# Changing an antibody against a SUKH-3 domain protein

The target is a SUKH-3 domain containing protein from Streptomycetaceae. Its binding site spans strands, helices and loops, and the binder is an antibody Fv. Every structure and binding verdict here is computed, not measured.

Target sequence: MTREGRALPDGWTVDRLRAHSGDTRAVALCPDRLVYVEDGSGGDPEPLHPSYVLAFGELCLVDHDGEWYMGSLRDDGSVACWASYGSDLAEAIRSL

Starting antibody: VH: QVQLVESGGGLIQPGGSLRLSCAVSGFPIMRFNDTWVRQAPGKGLEWVSVIKLMDKEYYADSVVGRFTISRDNSKNTLYLQMNSLRAEDTAVYYCASYAPIEDAGGKPAYWGQGTLVTVSS VL: DIQMTQSPSTLSASVGDRVTITCRASQSIDDELAWYQQKPGKAPKLLIYDASNLASGVPSRFSGSGSGTEFTLTISSLQPDDFATYYCQQRHESYKITFGQGTKVDIK

Computed backbone of the complex, before any changes:
């Protein structure tokens, strides 16, 4: 964990994540972990370098290039992303 | 190759119960909004229920309290438990899964071929 | 709840005709409307998503337009394969889905 424990985007708190998602488990995770986009073509997936990793149970939203990617938190702590949910975090959470 | 196959339909008396299954291949159901939609003979489509990515469940007013949607992600299977069945529940029941948001491959919606539920004395 | 109203309920048309079906939402749904085609005994098939985007594999004679509360499905030159019932579907309420009543396109 970093000194502040959990990085959150400006204007967001854990309480706001939980209220918007309706998920009392919602939490910010340390972004210093393997995060990648699943590759359907068979090559090694290219890693992402998010500032934020937001978890809703086994589902994660991670930021990349101004967009929020949806992924799965794997048993080894990595996040495997499969779709972009757009640039607006509140809208991305509403799609959960 | 995507496939959704419903099963568990049949003839049942009013007040009875049935459990429908939808076996899915070609995509992980946990990444989609998974729904049941029904169609009474000669009538239009009627949404019944949805289970969303975080397993939140929503129901049409006509079935709330009687029907329960669920899924088993390890079997990639969607379920509909139907209790206290009534004659007006007679319909073909479709499972249908739709992407919650557009991605590079579009915004797919996949449908099974349906299973008939007949509720009659 | 968002109510979806289609018109007409039934129409008769000949091969080659331009067919227009309308769908009205009881409140704004932005562009979050889909169109489906259904033939007797078959599951619905997605034609259009987000009001105007053609789904994969759907012929270009199908098009959708509209936003807010008024939407249109157009078949530019009706083909024999297009005699079917058409449904609009709103997805604006992410937890609740509603369909229009359907429009049956019959052979004239």
């Amino acid at each position: 964990m970093t000194r502040e424990g959990r990085a959150l985007p400006d204007g967001w708190t854990v309480d706001r994540l939980r209220a918007h998602s309706g998920d009392t488990r919602a939490v910010a995770l340390c972004p210093d972990r393997l995060v990648y986009v699943e590759d359907g073509s068979g090559g090694d997936p290219e890693p992402l370098h998010p500032s934020y990793v937001l978890a809703f149970g086994e589902l994660c939203l991670v930021d990349h290039d101004g967009e929020w990617y949806m992924g799965s938190l794997r048993d080894d702590g990595s996040v495997a992303c499969w779709a972009s949910y757009g640039s607006d975090l509140a809208e991305a959470i509403r799609s959960l | 190759q995507v496939q959704l196959v419903e099963s568990g339909g049949g003839l049942i008396q009013p007040g009875g119960s049935l459990r429908l299954s939808c076996a899915v291949s070609g995509f992980p159901i946990m990444r989609f909004n998974d729904t049941w939609v029904r169609q009474a003979p000669g009538k239009g489509l009627e949404w019944v229920s949805v289970i969303k990515l975080m397993d939140k469940e929503y129901y049409a007013d006509s079935v709330v309290g009687r029907f329960t949607i669920s899924r088993d992600n390890s079997k990639n299977t969607l379920y509909l438990q139907m209790n206290s069945l009534r004659a007006e529940d007679t319909a073909v029941y479709y499972c249908a899964s739709y992407a919650p948001i557009e991605d590079a491959g579009g915004k797919p919606a996949y449908w099974g071929q349906g299973t008939l539920v007949t509720v009659s004395s | 709840d968002i109510q979806m109203t289609q018109s007409p309920s039934t129409l008769s048309a000949s091969v080659g005709d331009r067919v227009t079906i309308t769908c009205r939402a009881s409140q704004s749904i932005d562009d979050e409307l889909a169109w489906y085609q259904q033939k007797p005994g078959k599951a619905p098939k997605l034609l259009i998503y987000d009001a105007s985007n053609l789904a994969s594999g759907v012929p270009s004679r199908f098009s959708g337009s509209g936003s807010g509360t008024e939407f249109t499905l157009t078949i530019s030159s009706l083909q024999p394969d297009d005699f079917a019932t058409y449904y609009c579907q709103q997805r604006h309420e992410s937890y609740k889905i509603t369909f229009g009543q359907g429009t049956k396109v019959d052979i004239k």

Numbering runs sequentially along each chain, without an antibody scheme. Initially, the three heavy-chain CDR loops meet the target's Ser21, Asp23, Glu38, Phe56, Trp82, Tyr85 and Leu96. Each variant is compared with the template, the best design so far.

## Heavy-chain tyrosine in place of Pro100, threonine in place of Ile101

Q: Both original CDR-H3 residues rest against target Tyr85. Would this variant be predicted to bind better or worse?

A: Better, and it becomes the template. Tyr100 keeps the contact and Thr101 loses it. Light-chain Glu32 gains a salt bridge to target Arg94, which may help despite like-charged target Glu91 nearby.

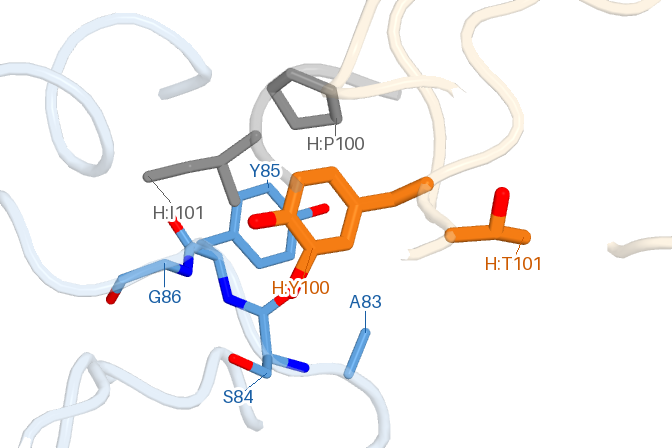
Heavy-chain Tyr100 and Thr101 near target Tyr85, with old side chains gray (overlaid on the new pose), new ones orange and target residues blue. Here and below, any dashes link polar atoms that lie close in one sampled model; the discussion ignores those that don't recur across predictions.

## Heavy-chain glutamine in place of Leu53, phenylalanine in place of Tyr100

Q: Leu53, in CDR-H2, touches target Met70, Tyr85, Ser95 and Leu96; Tyr100 touches Tyr85. Does predicted binding go up, down or stay flat?

A: Sharply down. Gln53 touches only target Leu59 and Met70, Phe100 disengages, and the bonds to target Arg94 disappear. A polar amide probably suits this greasy patch poorly.

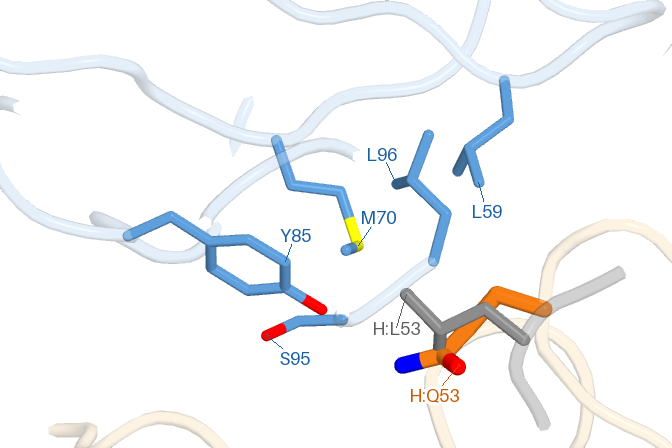
Heavy-chain Gln53 near target Leu59 and Met70.

## Heavy-chain serine in place of Asn33, arginine in place of Lys52, phenylalanine in place of Tyr100

Q: Asn33 and Lys52 hydrogen-bond to the target backbone at Ser95 and Arg94 respectively; Tyr100 meets Tyr85. Is the modelled interaction reinforced?

A: No, badly undermined. Phe100 still packs, but Ser33 loses contact and Arg52 only grazes the target. Losing both backbone bonds is a plausible cause.

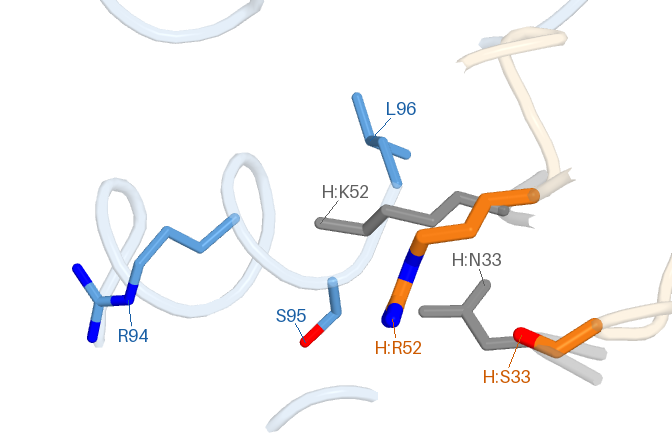
Heavy-chain Arg52 and Ser33 near target Arg94, Ser95 and Leu96.

## Heavy-chain proline in place of Leu53, asparagine in place of Met54; light-chain arginine in place of Ser94

Q: Leu53 covers the target's Met70 patch, Met54 meets its Asp23, Phe56 and Leu96, and Ser94 its Arg94. Help, hindrance or neither for predicted binding?

A: A major hindrance. No reliable pose emerges, so contacts cannot explain it, though removing two hydrophobic side chains may contribute.

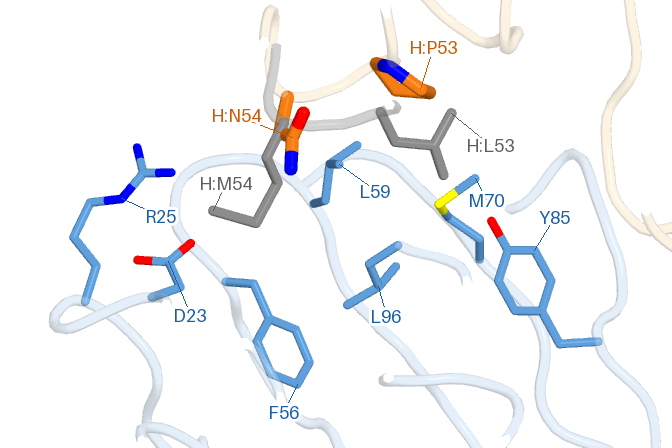
Heavy-chain Asn54 and Pro53 with target Phe56, Met70 and Leu96.

## Heavy-chain arginine in place of Lys56, isoleucine in place of Tyr100; light-chain threonine in place of Arg91

Q: Lys56 bonds to the target backbone at Ser21 and Gly22, Tyr100 meets Tyr85, and Arg91 brushes target Arg94. Is predicted binding preserved?

A: No, it is reduced. Arg56 keeps both bonds, but Ile100 trades target Tyr85 for Met70 and Thr91 makes no contact. The light-chain Glu32 salt bridge also goes; either loss could matter.

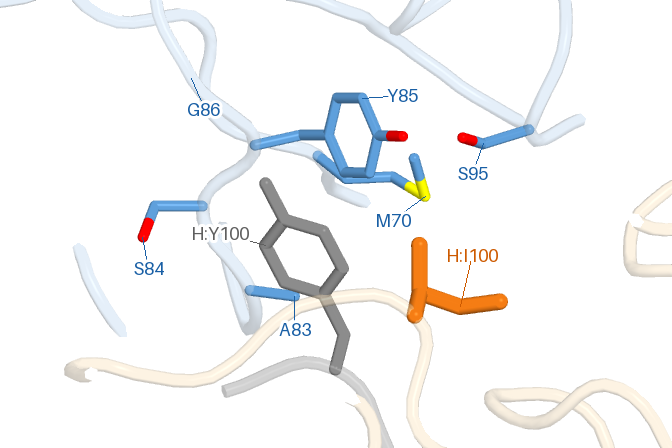
Heavy-chain Ile100 near target Met70 and Tyr85.

## Heavy-chain glycine in place of Arg31, methionine in place of Leu53; light-chain aspartate in place of Glu32, tyrosine in place of Ser94

Q: Arg31, in CDR-H1, pairs with target Glu38 and leans on Trp82. Leu53 covers the Met70 patch; Glu32 and Ser94 meet target Arg94. Which way would modelled binding move?

A: Steeply downward. Met53 retains leucine's contacts and the Gly31 backbone bonds to target Tyr85, but the pose shifts and both salt bridges vanish, a likely cost.

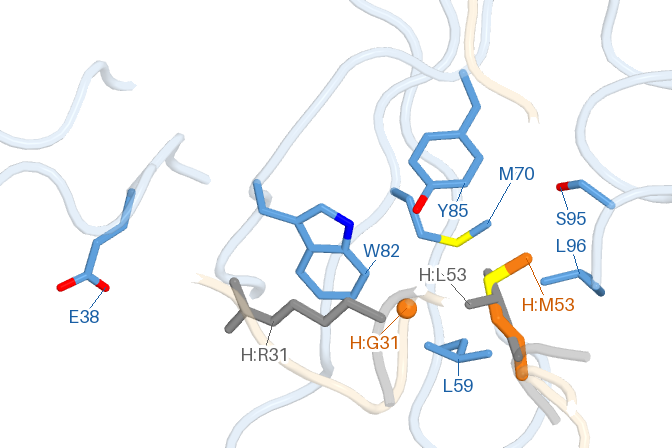
Heavy-chain Met53 and Gly31 with target Glu38, Met70 and Trp82.

## Heavy-chain leucine in place of Arg31, arginine in place of Lys52, proline in place of Leu53; light-chain alanine in place of Ser94

Q: Arg31 pairs with target Glu38, Lys52 and Ser94 meet target Arg94, and Leu53 covers Met70. Is predicted binding better or worse?

A: Worse. In a shifted pose, Leu31 and Pro53 both touch target Met70, and Arg52 bonds to the target backbone. The new packing apparently cannot replace the two lost salt bridges.

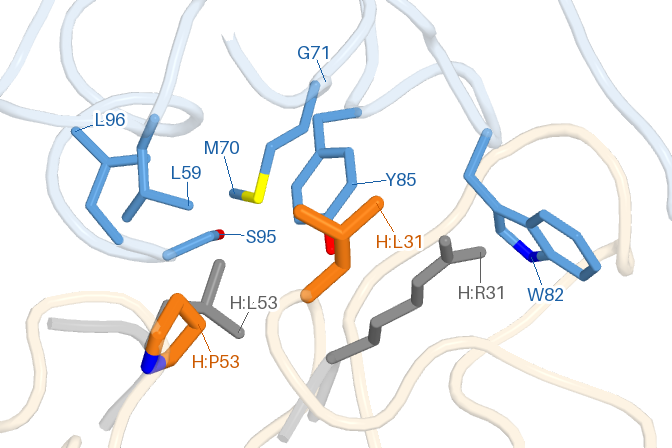
Heavy-chain Leu31 and Pro53 near target Met70 and Trp82.

## Heavy-chain phenylalanine in place of Arg31 and Tyr100, isoleucine in place of Lys52; light-chain tryptophan in place of Ser94

Q: Arg31 pairs with target Glu38, Tyr100 meets Tyr85, and Lys52 and Ser94 meet target Arg94. Up, down or flat for predicted binding?

A: Far down, with no trustworthy pose to inspect. Phe31 and Ile52 cannot form their predecessors' polar bonds, which may contribute.

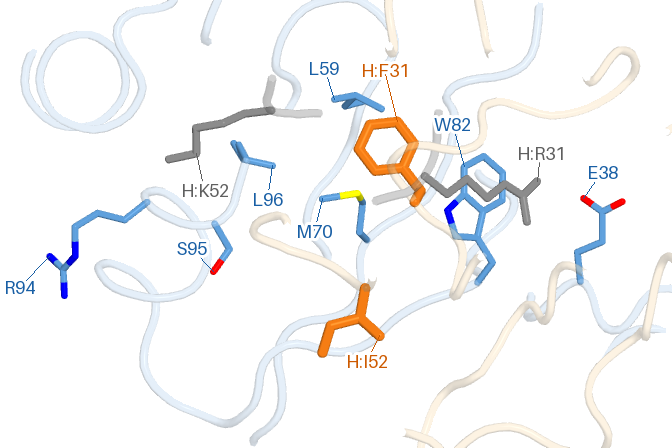
Heavy-chain Phe31 and Ile52 with target Glu38, Trp82 and Arg94.

## Heavy-chain serine in place of Lys52, phenylalanine in place of Leu53

Q: Both original residues touch target Ser95 and Leu96, and Lys52 bonds to the Arg94 backbone. Is the modelled interaction reinforced?

A: No, undermined. The antibody docks differently, with Ser52 free and Phe53 against target Val37, Tyr69 and Cys81 through Ser84. Serine may be too short to anchor the original pose.

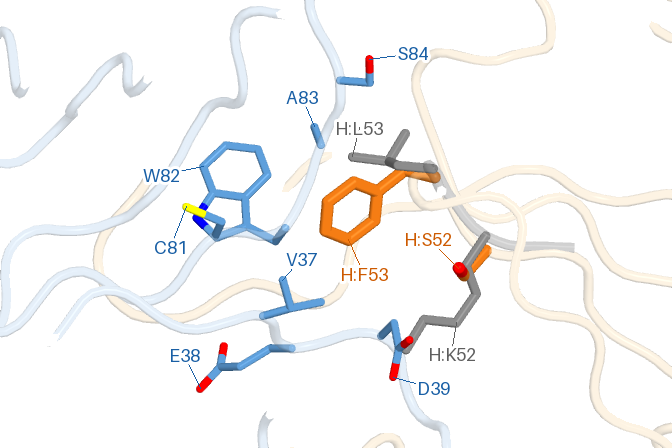
Heavy-chain Phe53 and Ser52 with target Val37 and Trp82, the old binder overlaid on the new pose.

## Heavy-chain glutamine in place of Leu53, histidine in place of Met54; light-chain tyrosine in place of Glu93

Q: Leu53 and Met54 share target Leu96, while Glu93 skims target Arg94. What is the predicted verdict: help, hindrance or neither?

A: A severe hindrance. The pose is too uncertain to interpret, although CDR-H2 again turns polar where it faced hydrophobic residues.

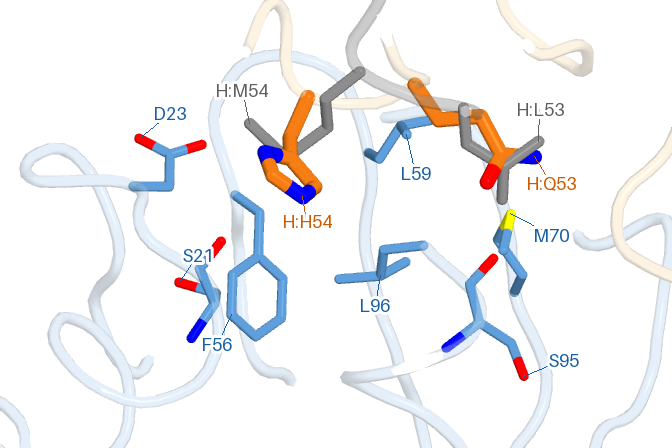
Heavy-chain His54 and Gln53 with target Phe56, Met70 and Leu96.

## Heavy-chain arginine in place of Leu53, isoleucine in place of Tyr100; light-chain tyrosine in place of Ser94

Q: Leu53 and Tyr100 share target Tyr85; Ser94 touches target Arg94. Is modelled binding preserved?

A: No, it is greatly reduced, and the antibody finds no dependable placement. Burying a charge beside target Met70 and Leu96 could be costly.

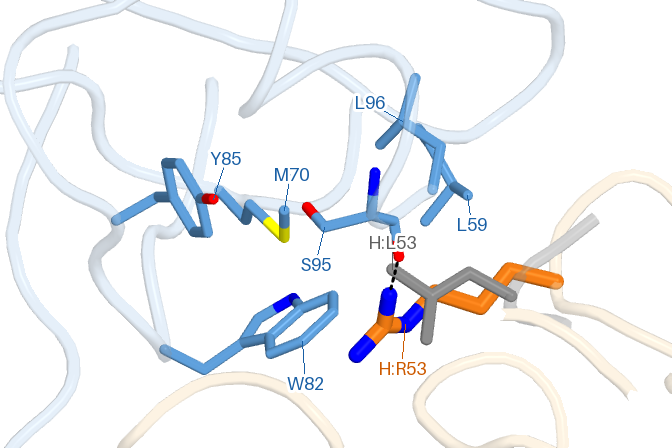
Heavy-chain Arg53 with target Met70 and Leu96.

## Heavy-chain lysine in place of Arg31, histidine in place of Tyr100, isoleucine in place of Glu102

Q: Arg31 meets target Glu38 and Trp82, Tyr100 meets Tyr85, and Glu102 has no steady partner. Where would predicted binding move?

A: Upward, giving a new template. Lys31 keeps arginine's contacts. His100 and heavy-chain Thr101 bond to the target's Ser84 backbone, while Ile102 nestles against its Val37, Tyr69, Cys81, Trp82 and Ala83. Covering this hydrophobic surface plausibly helps, though no change is isolated. The light-chain Glu32 salt bridge is lost.

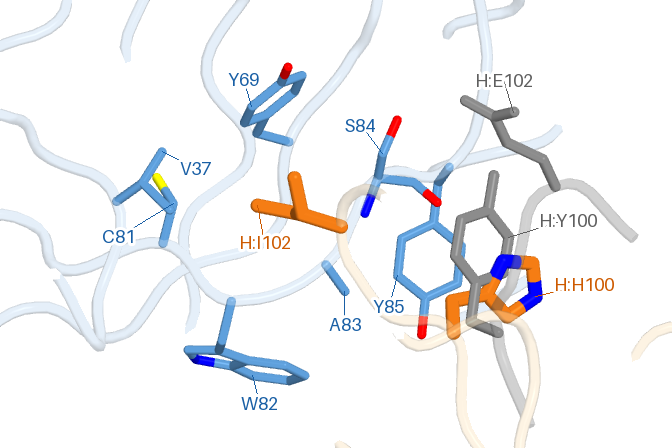
Heavy-chain His100 and Ile102 near target Val37, Tyr69, Trp82 and Ser84.

## Heavy-chain glycine in place of Asp55, glutamate in place of Gly106; light-chain glutamate in place of Arg91

Q: None of these steadily touches the target. Is this variant expected to bind better or worse?

A: Worse. The replacements make no contact either, yet heavy-chain His100 and Thr101 lose their bonds to target Ser84, suggesting an indirect effect on CDR-H3.

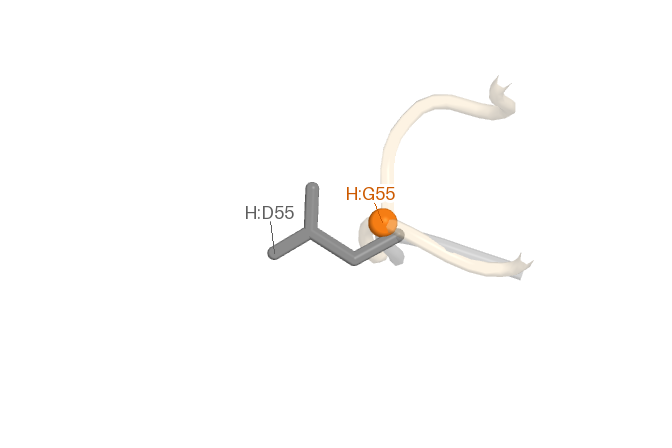
Heavy-chain Gly55, with no target residue near enough to draw.

## Heavy-chain phenylalanine in place of Met30, glycine in place of Phe32, tyrosine in place of Asp103, glutamate in place of Gly106

Q: Met30 grazes target Ser72; the others lack steady partners. Up, down or flat for modelled binding?

A: Up, and this becomes the template. Phe30 lies against target Trp82 and Tyr103 against target Tyr69, while Gly32 and Glu106 stay free. Heavy-chain His100 now bonds to target Tyr85 instead of Ser84. The added aromatic packing probably helps.

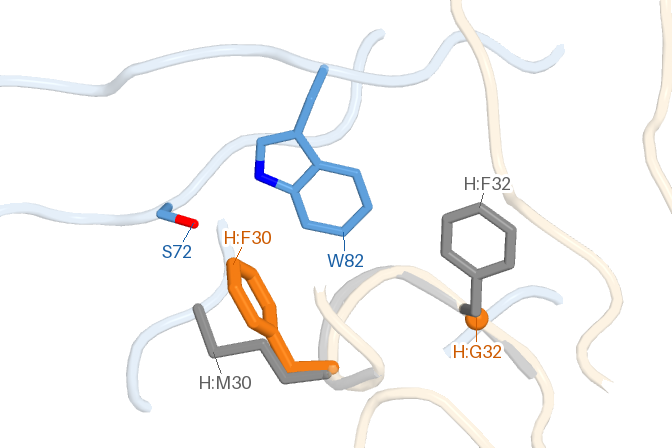
Heavy-chain Phe30 and Gly32 near target Ser72 and Trp82.

## Heavy-chain aspartate in place of Gly105; light-chain tryptophan in place of Ile97

Q: Neither original residue holds the target. Is the predicted interaction reinforced?

A: No, strongly undermined. Neither replacement makes contact, but heavy-chain His100 and Thr101 lose their hydrogen bonds to the target, perhaps because CDR-H3 is displaced.

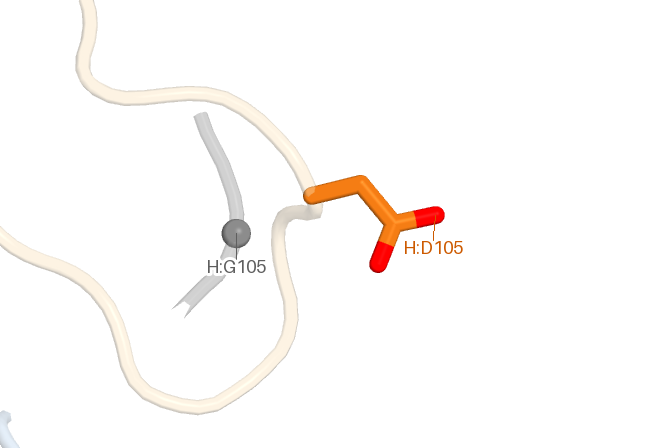
Heavy-chain Asp105, with no target residue within drawing range.

## Heavy-chain methionine in place of Glu57, aspartate in place of Gly105

Q: Both positions lack steady target contacts. Help, hindrance or neither for predicted binding?

A: Neither, really, so the template stays. Both remain unengaged. Asp105 appears tolerable here, making the bulky light-chain Trp97 the likelier culprit in the previous variant.

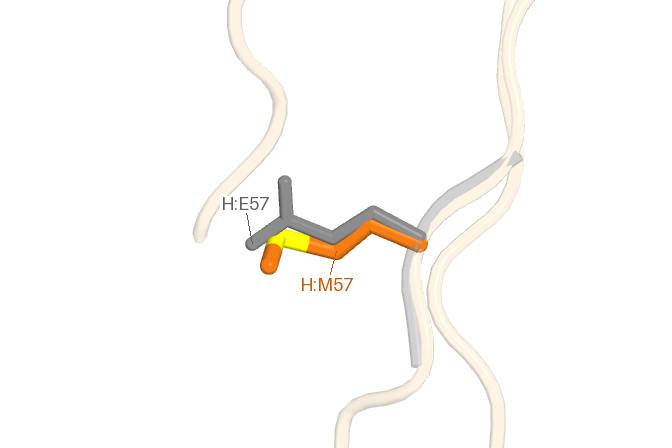
Heavy-chain Met57, with no target residue close enough to show.

## Heavy-chain threonine in place of Leu53, tyrosine in place of His100

Q: Leu53 now touches target Met70, Trp82 and Leu96. His100 touches target Trp82 and Ser95 and bonds to Tyr85. Is predicted binding preserved?

A: No, it is much reduced. Thr53 keeps only Met70, Tyr100 merely rests on Tyr85, and heavy-chain Thr101 loses its backbone bond. Both replacements seem to fit less snugly.

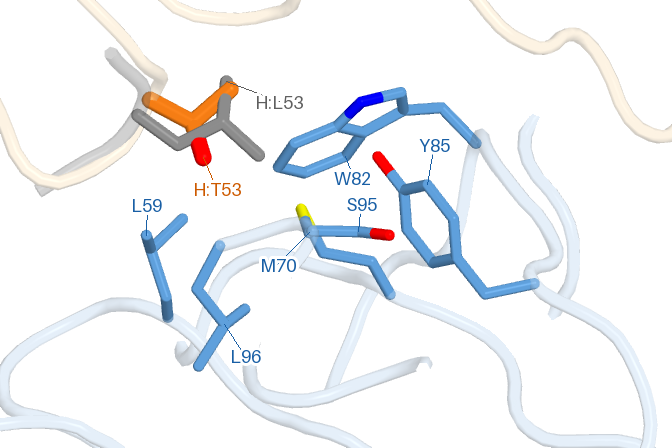
Heavy-chain Thr53 near target Met70, Trp82 and Leu96.

## Heavy-chain leucine in place of Lys52, glutamine in place of Leu53, serine in place of His100

Q: Lys52 bonds to the target's Arg94 backbone, Leu53 covers Met70 and Leu96, and His100 bonds to Tyr85. Which way would modelled binding move?

A: Far downward. Leu52 packs without bonding, Gln53 misses target Leu96, and Ser100 touches only target Ala83. New light-chain contacts with target Arg94 and Ser95 apparently cannot compensate.

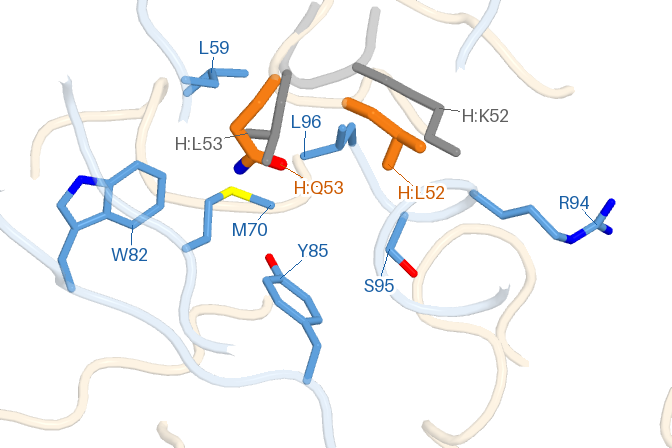
Heavy-chain Gln53 and Leu52 near target Met70, Arg94 and Leu96.

## What this target wants

The best design carries heavy-chain Phe30, Lys31, Gly32, His100, Thr101, Ile102, Tyr103 and Glu106. It is predicted to bind far better than the starting antibody, with a confidently modelled interface.

Final antibody: VH: QVQLVESGGGLIQPGGSLRLSCAVSGFPIFKGNDTWVRQAPGKGLEWVSVIKLMDKEYYADSVVGRFTISRDNSKNTLYLQMNSLRAEDTAVYYCASYAHTIYAGEKPAYWGQGTLVTVSS VL: DIQMTQSPSTLSASVGDRVTITCRASQSIDDELAWYQQKPGKAPKLLIYDASNLASGVPSRFSGSGSGTEFTLTISSLQPDDFATYYCQQRHESYKITFGQGTKVDIK

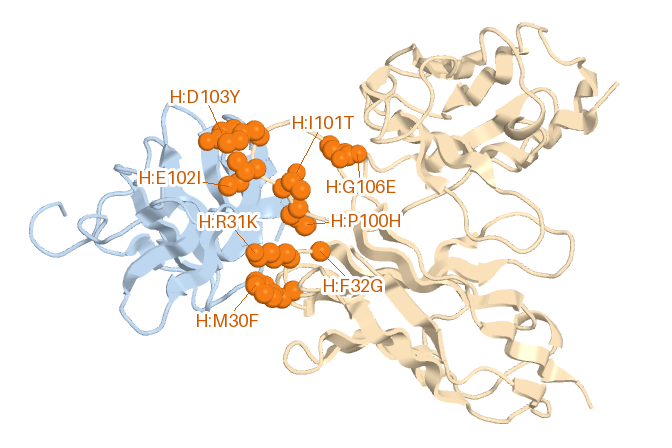
The final complex, with the target pale blue, the antibody pale orange and changed side chains as orange spheres.

The predictions favor an interface carried by the heavy chain, though changes always came in groups, so individual preferences are inferred. CDR-H1 suits an aromatic ring at 30 for target Trp82 and a positive charge at 31 for target Glu38. CDR-H2 suits lysines at 52 and 56 to reach the target backbone, with hydrophobic Leu53 and Met54 around target Leu96. In CDR-H3, His100 combines packing with a hydrogen bond to target Tyr85, the Thr101 backbone pairs with target Ser84, and Ile102 and Tyr103 cover the surface around target Tyr69.

The predictions disfavor polar or charged replacements at heavy-chain 53 and 54, losing the charge at 31, replacing Lys52, and probably extra bulk at light-chain 97. Even residues that never touch the target call for care, since changing them can cost CDR-H3 its modelled hydrogen bonds.